A phenylalanine on an exposed helix, with two more phenylalanines to one side and a glutamate and an arginine to the other, marked this site on sporulation initiation phosphotransferase F from Verrucomicrobiota. The binder was an antibody Fv. Every structure and binding outcome described here was computed, and none was measured.

The target sequence: MPRPLILTIDDSKALRLFIAKALANFQCDTDEASNGFNAFFAIERARPDLILLDVLMPVMEGWETLRRLKAAPELADIPVIMLTSPADRPLIAELLTMGAAGTVMKPFNEAALLEAIKPVLKLKPAKR

The starting binder: VH: QVQLQESGPGLVKPSETLSLTCTVSGFSSSLTFFHWVRQAPGKGLEWLGVINSMGLAGYNTPFTSRLTISVDTSKNQFSLKLSSVTAADTAVYYCARERKGAFDHWGQGTLVTVSS VL: EIVLTQSPDFQSVTPKEKVTITCRASQSVSSYLHWYQQKPDQSPKLLIKHASTLVSGIPSRFSGSGSGTDFTLTINSLEAEDAATYYCQQSRDTKSTFGQGTKLEIK

In silico complex, binder last:
Amino acid sequence: MPRPLILTIDDSKALRLFIAKALANFQCDTDEASNGFNAFFAIERARPDLILLDVLMPVMEGWETLRRLKAAPELADIPVIMLTSPADRPLIAELLTMGAAGTVMKPFNEAALLEAIKPVLKLKPAKR
Amino acid sequence: QVQLQESGPGLVKPSETLSLTCTVSGFSSSLTFFHWVRQAPGKGLEWLGVINSMGLAGYNTPFTSRLTISVDTSKNQFSLKLSSVTAADTAVYYCARERKGAFDHWGQGTLVTVSS
Amino acid sequence: EIVLTQSPDFQSVTPKEKVTITCRASQSVSSYLHWYQQKPDQSPKLLIKHASTLVSGIPSRFSGSGSGTDFTLTINSLEAEDAATYYCQQSRDTKSTFGQGTKLEIK
Repeated sequence: MPRPLILTIDDSKALRLFIAKALANFQCDTDEASNGFNAFFAIERARPDLILLDVLMPVMEGWETLRRLKAAPELADIPVIMLTSPADRPLIAELLTMGAAGTVMKPFNEAALLEAIKPVLKLKPAKR
Repeated sequence: QVQLQESGPGLVKPSETLSLTCTVSGFSSSLTFFHWVRQAPGKGLEWLGVINSMGLAGYNTPFTSRLTISVDTSKNQFSLKLSSVTAADTAVYYCARERKGAFDHWGQGTLVTVSS
Repeated sequence: EIVLTQSPDFQSVTPKEKVTITCRASQSVSSYLHWYQQKPDQSPKLLIKHASTLVSGIPSRFSGSGSGTDFTLTINSLEAEDAATYYCQQSRDTKSTFGQGTKLEIK
């Protein structure tokens, strides 16, 4: 299998950097977007194999981004893992019903992130 | 095969609003991005902004207060409005389709002259 | 804003010569760099996408290379019809930019 592409959509540069560093230990490529509009540009430019999507972005951008991804037939099969906060706990069941492939609760470490990815995308460790 | 055609007035008075429409054959419901680019006489290409079929738009920073891009999917059209124009806005205006970041189809361009 | 700087601004060239045009980005654009040809009174025409992919219908004498910040367009045996202005464009994010252009004239 060629190197999978993982797109992170989150308005926090620090979190995007943390995720990119964690994934650098694996044979994959990464891309990022800071909001929903840039996310759709990034997806069109290079289709990801997995999307990590923040729920808690200004003006419900994460919720709306998920809805639009799953409403578009050509994009609906891309697995989406939601990056949630404790405030999003009441919404988790609905996010899964909308078609999210899973969730991971912030704050998370590398192990928690990889555990969330494992069911939806096979990652091979980077060769040293 | 995608074709793009710009239309609109070729002459606009200073301080008024420049309004152009791009008609697209094969306008798709898929995620497709369309751009406006202009070129002042004897000058290089200047990117103005972008819109997708869902109506999400982005603008070049100097134009954020004067530029509006919109889409009408029922007419296979997207449009540009640039307010408060001056002679510096005289240019050939192009619309273009973007595929994976590259502008693979361009309209013929339309010259807009800002003159009193 | 990502600034693209082309070199040279202008070059007078003889047919059959090899021509090299460079584009330098102010920050990395990965491989999201594209090349266009524009002849007088015509729309730009895409030549190379994603740094090195030749667009269908473009003559094989055109090639592109580079990644990150340094990119090159090469014409390996210039033809008279290649007299034009050439632009690079980056698409790393939605705010695209163009280089200032390189004009090639036939000597």

The prefixes H: and L: mark the binder's heavy and light chains, each numbered sequentially; target residues carry no prefix. That central phenylalanine, Phe41, initially met H:Phe33, H:Glu98 and L:Thr94. H:Phe33 also lay against Phe37, Phe40 and Glu44, while the light-chain backbone hydrogen-bonded to Arg45. Each trial was made from, and compared with, the best design so far, called the reference.

The first trial changed H:serine 28 to threonine, and the variant was predicted to bind about as avidly as the reference. Neither side chain kept a steady contact with the target from this CDR-H1 position, and the edit was dropped.

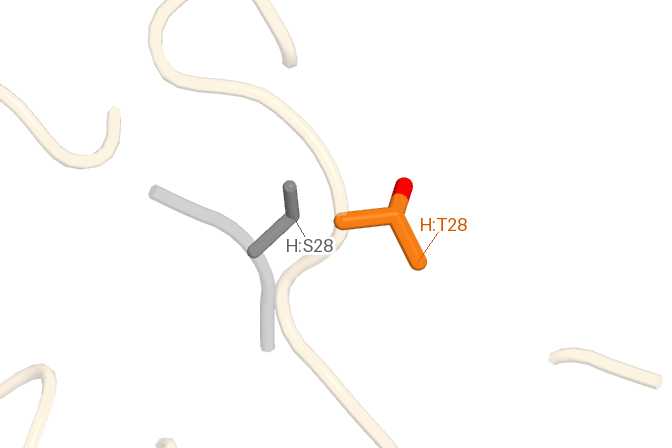
H:serine 28 to threonine, with the old side chain gray and the new one orange; target residues, blue in close-ups, are too distant to appear here. Throughout, dashed lines are the polar contacts of just the one model drawn; only those that persist from model to model count as bonds in the text.

The second trial combined H:glutamate 98 to methionine with L:arginine 92 to glutamine; the computed verdict was beneficial. H:Glu98 in CDR-H3 had held a negative charge near Glu44, and methionine kept the Phe41 contact while presumably relieving that repulsion. L:Gln92 preserved a backbone hydrogen bond to Arg45, the H:Gly101 backbone gained one to Glu44, and L:Ser91 settled against Phe41. Neither edit was isolated here, and both entered the new reference.

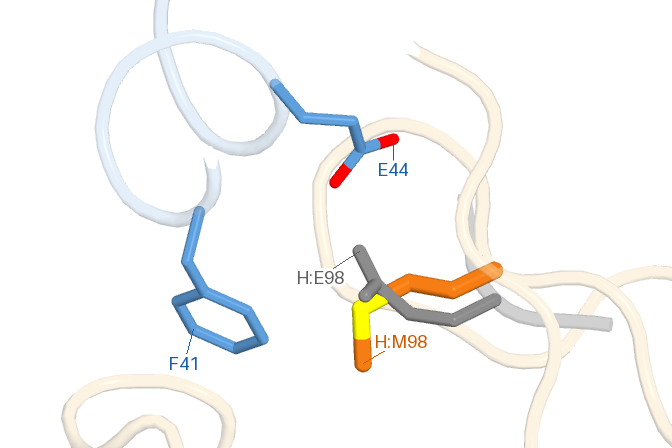
H:glutamate 98 to methionine, beside Phe41 and Glu44.

In the third trial, L:threonine 94 to asparagine was predicted to be detrimental to binding. Both side chains reached from CDR-L3 to touch Phe37 and Phe41 and hydrogen-bond to Asn38, and H:Lys100 even gained a bond between its backbone and that of Glu44. The contacts did not explain the loss, and threonine stayed.

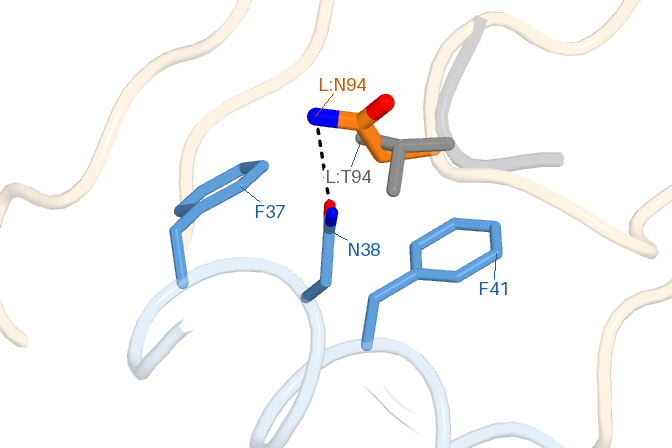
L:threonine 94 to asparagine, with Phe37, Asn38 and Phe41.

The fourth trial joined H:serine 30 to arginine, H:phenylalanine 33 to leucine and L:threonine 94 to leucine, and amounted to a large loss in predicted binding. The variant could not be placed reliably on the target and was discarded. It gave up a serine hydrogen-bonded to Glu74 and a ring that spanned all three phenylalanines, but no single edit could be blamed.

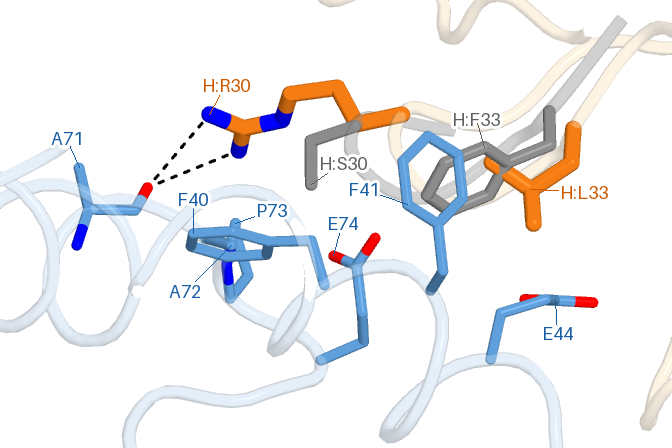
H:phenylalanine 33 to leucine and H:serine 30 to arginine, with target residues including Phe40, Phe41, Glu44 and Glu74.

With L:threonine 94 to serine, the fifth trial's binder was expected to hold the target about as well as the reference. Serine retained the contacts with Phe37 and Phe41 and the bond to Asn38, suggesting that threonine's methyl group added little. The reference stood.

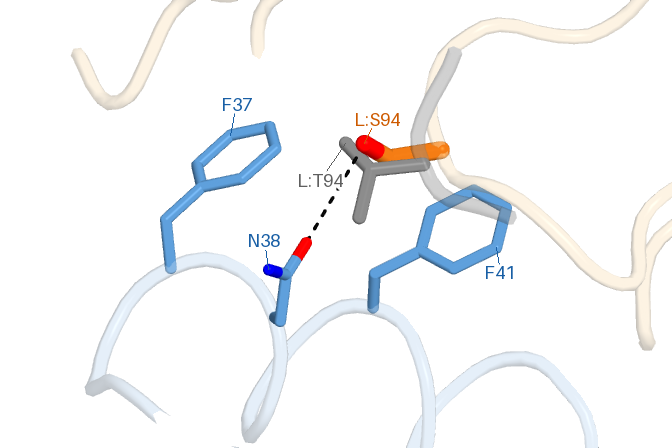
L:threonine 94 to serine, with Phe37, Asn38 and Phe41.

The sixth trial changed L:serine 96 to tyrosine; the modelled verdict was strongly detrimental. Serine had only grazed Phe41, and with tyrosine no dependable arrangement of the complex emerged. There may have been too little room for a ring, and serine was retained.

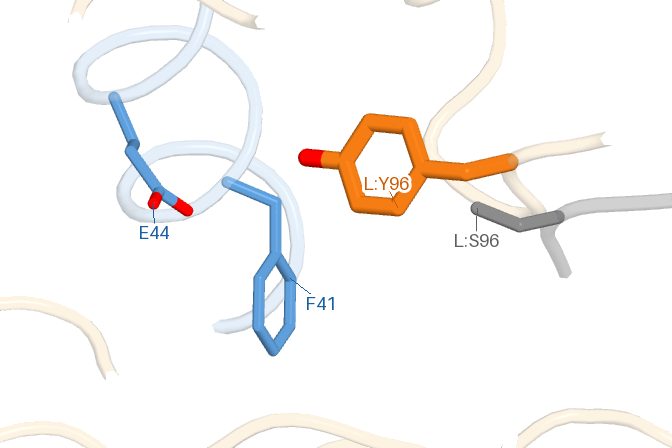
L:serine 96 to tyrosine, near Phe41 and Glu44.

Applied together in the seventh trial, H:glycine 58 to glutamate and L:aspartate 93 to asparagine were predicted to be neutral. Glutamate in CDR-H2 rested on Phe37, which glycine had scarcely reached, while the light-chain residue remained at the fringe of Phe41 and Arg45. The added contact brought no net advantage, and neither edit was kept.

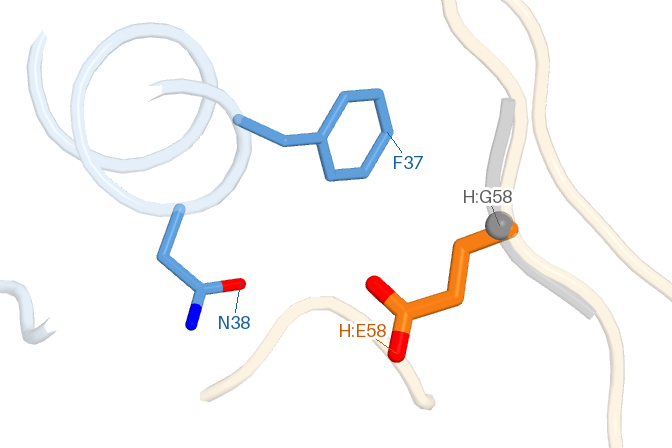
H:glycine 58 to glutamate, beside Phe37 and Asn38.

The eighth trial, H:glycine 58 to lysine, was a gain for predicted binding and supplied the new reference. Lysine lay against Phe37, H:Asn52 joined it there, and L:His50 gained a hydrogen bond to the Arg45 backbone, although H:Met54 left Phe40 and H:Leu56 left Met60. Since glutamate had also reached Phe37, the ring may have preferred lysine's longer hydrocarbon stem or its positive charge.

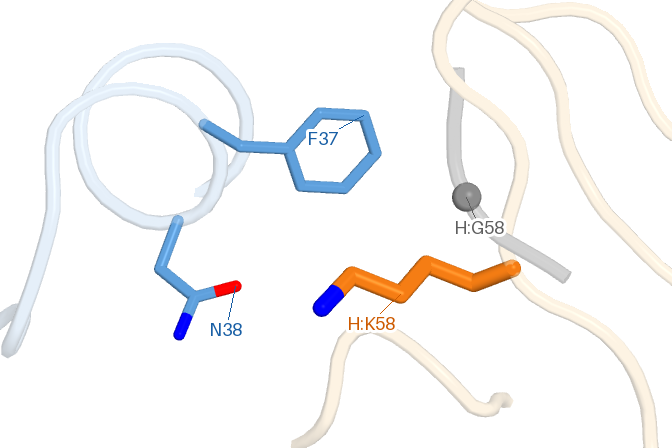
H:glycine 58 to lysine, beside Phe37 and Asn38.

The ninth trial's binder, with H:lysine 100 to arginine, was predicted to bind about as avidly as the reference. The position lost its bond to the Glu44 backbone but still bonded to that residue through its own backbone, and H:Leu31 picked up Ile43. A main-chain contact plausibly cared little which basic side chain was attached. Lysine stayed in the reference.

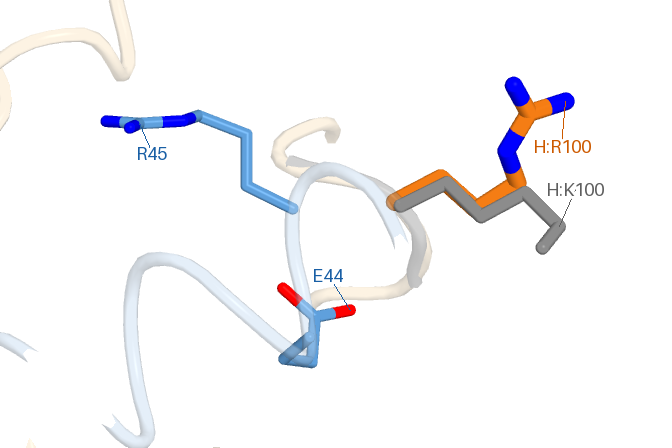
H:lysine 100 to arginine, with Glu44 and Arg45.

The tenth trial changed H:methionine 98 to glutamine; the computed verdict was favorable, and the edit was carried forward. Glutamine kept methionine's contact with Phe41 while also touching Glu44 and hydrogen-bonding to it. An uncharged amide can donate a hydrogen bond to a carboxylate, which probably explained the gain.

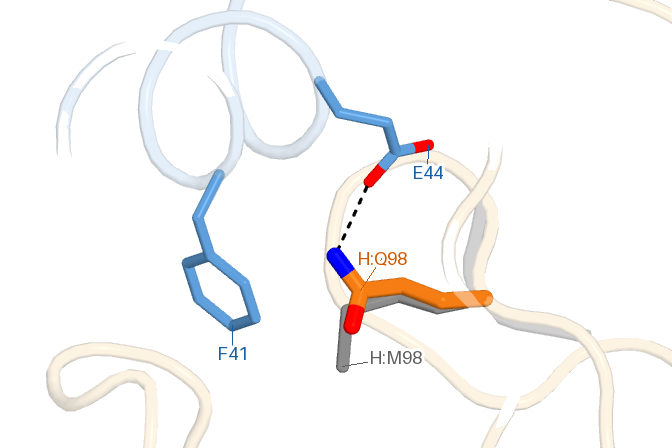
H:methionine 98 to glutamine, beside Phe41 and Glu44.

In the eleventh trial, H:glutamine 98 to glutamate was predicted to be severely detrimental. The position lost its hold on Phe41 and Glu44 and again set two negative charges close together. H:Gly101 lost its bond to Glu44 and L:Tyr32 its bond to Asp31 and contact with Ala46, for which new contacts by H:Ser30 and H:Met54 did not compensate. With the two side chains so alike in shape, charge was the likely cause, and glutamine stayed.

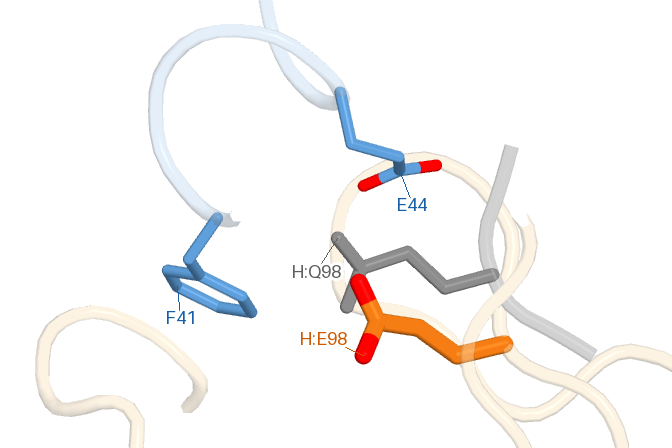
H:glutamine 98 to glutamate, beside Phe41 and Glu44.

The twelfth trial, L:threonine 94 to valine, was a non-event for predicted binding and was not adopted. In this reference threonine touched Phe37, Asn38 and Phe41 without a hydrogen bond. Valine, similar in shape, did the same, so the hydroxyl appeared dispensable.

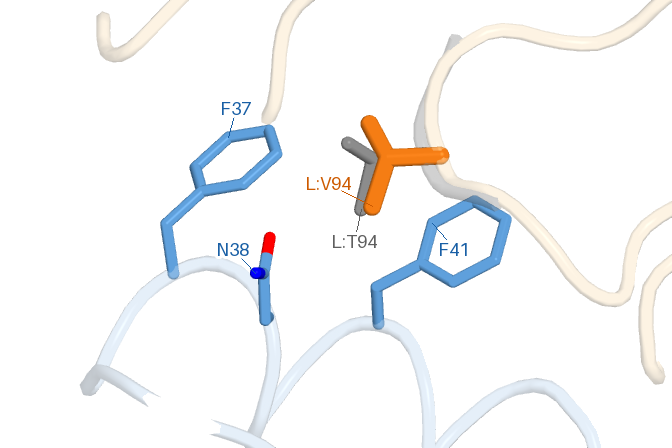
L:threonine 94 to valine, with Phe37, Asn38 and Phe41.

With H:methionine 54 to isoleucine, H:lysine 58 to threonine and H:glycine 101 to tyrosine, the thirteenth trial's binder was expected to bind far less avidly than the reference. The original residues had engaged Arg68, Phe37 and Glu44, respectively; the variant had no trustworthy placement and was set aside. Tyrosine may have crowded the place where glycine's backbone approached Glu44, but the three effects could not be separated.

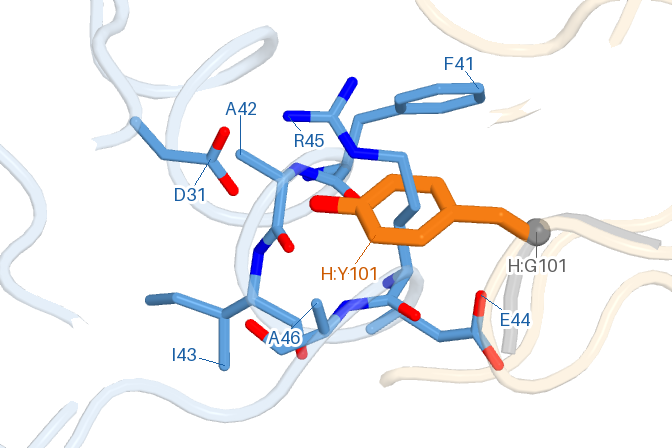
H:glycine 101 to tyrosine, laid onto the earlier design's pose, with target residues including Asp31, Phe41, Glu44 and Arg45.

The fourteenth trial combined H:methionine 54 to glutamine, H:lysine 100 to arginine and L:serine 31 to lysine; the modelled verdict was beneficial, and all three entered the reference. H:Gln54 hydrogen-bonded to Arg68, where methionine had simply rested. H:Arg100 kept the backbone bond to Glu44, and the light-chain position made no lasting contact before or after. The new bond was a plausible contributor, since the arginine edit alone had earlier been neutral, but its effect was not isolated.

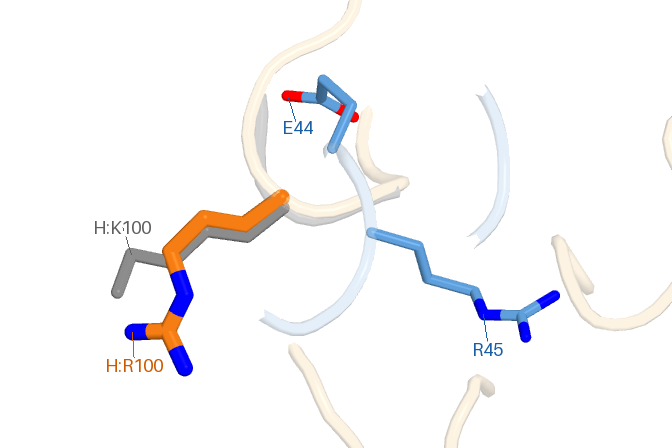
H:lysine 100 to arginine, near Glu44 and Arg45.

In the fifteenth trial, L:serine 91 to leucine was predicted to be highly detrimental and was rejected. Leucine still met Phe41 and still bonded to Arg45 through its backbone, so the contacts offered no explanation. Its bulk may have been hard to accommodate.

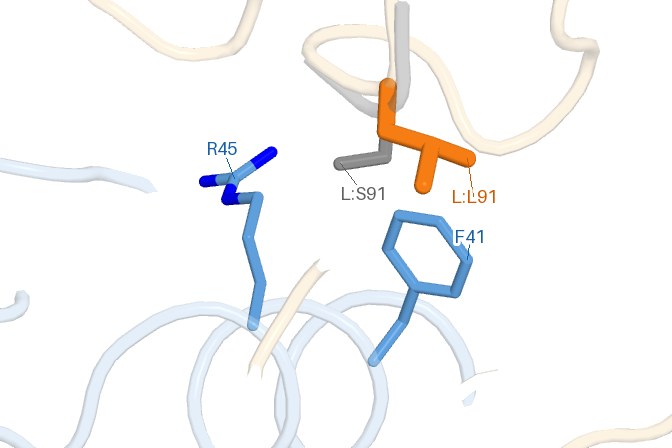
L:serine 91 to leucine, with Phe41 and Arg45.

The sixteenth trial repeated L:threonine 94 to serine, which again made little difference to predicted binding. Serine stayed against Phe37 and Phe41 and exchanged simple contact with Asn38 for a hydrogen bond, while H:Leu31 reached Ile43. That bond seemed to add little, and the reference was unchanged.

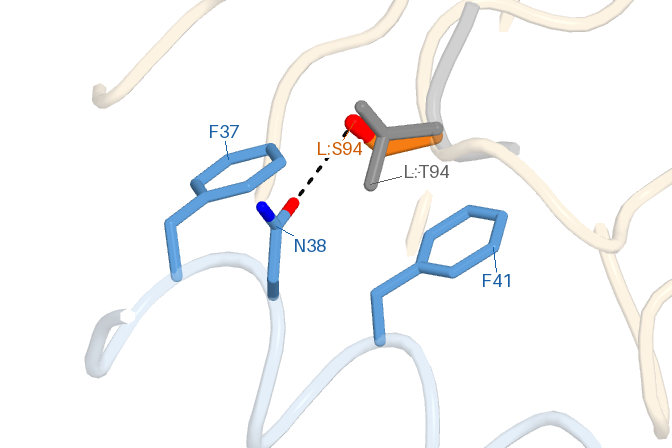
L:threonine 94 to serine, near Phe37, Asn38 and Phe41.

The best design overall came from the fourteenth trial. It differed from the start by H:Gln54, H:Lys58, H:Gln98, H:Arg100, L:Lys31 and L:Gln92, and it was predicted to bind far better, with a confidently modelled interface.

The final binder: VH: QVQLQESGPGLVKPSETLSLTCTVSGFSSSLTFFHWVRQAPGKGLEWLGVINSQGLAKYNTPFTSRLTISVDTSKNQFSLKLSSVTAADTAVYYCARQRRGAFDHWGQGTLVTVSS VL: EIVLTQSPDFQSVTPKEKVTITCRASQSVSKYLHWYQQKPDQSPKLLIKHASTLVSGIPSRFSGSGSGTDFTLTINSLEAEDAATYYCQQSQDTKSTFGQGTKLEIK

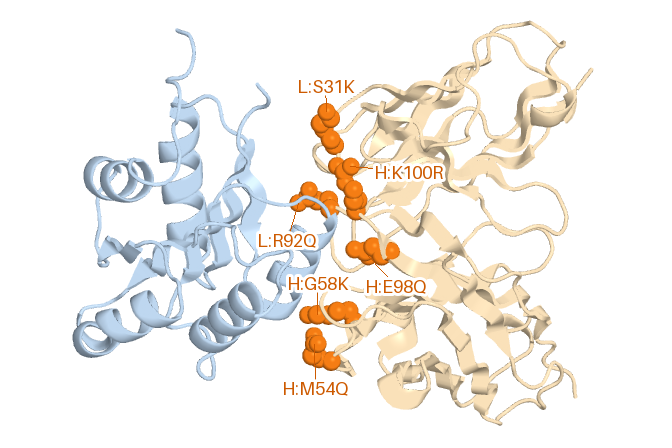
The whole final complex, with the target pale blue, the binder pale orange and the side chains that differ from the start as orange spheres.

The predictions favored a binder that covered the three phenylalanines and offered hydrogen bonds to the charged residues around them. The aromatic H:Phe33 spanned the cluster, supported by H:Leu31 at Phe40 and by H:Asn52, H:Leu56 and the long, basic H:Lys58 at Phe37. Beside Phe41 and Glu44, the neutral amide of H:Gln98 fared best, and another amide, H:Gln54, met Arg68. Backbone did much of the rest, with H:Arg100 and H:Gly101 holding Glu44, and L:Ser91 and L:Gln92 holding Arg45 alongside L:Tyr32 and L:His50. Serine or valine could replace L:Thr94, but asparagine fared worse. The predictions argued most clearly against a negative charge facing Glu44 and against bulky replacements for L:Ser91 or L:Ser96; combined edits also suggested, less certainly, leaving H:Phe33 and H:Gly101 alone.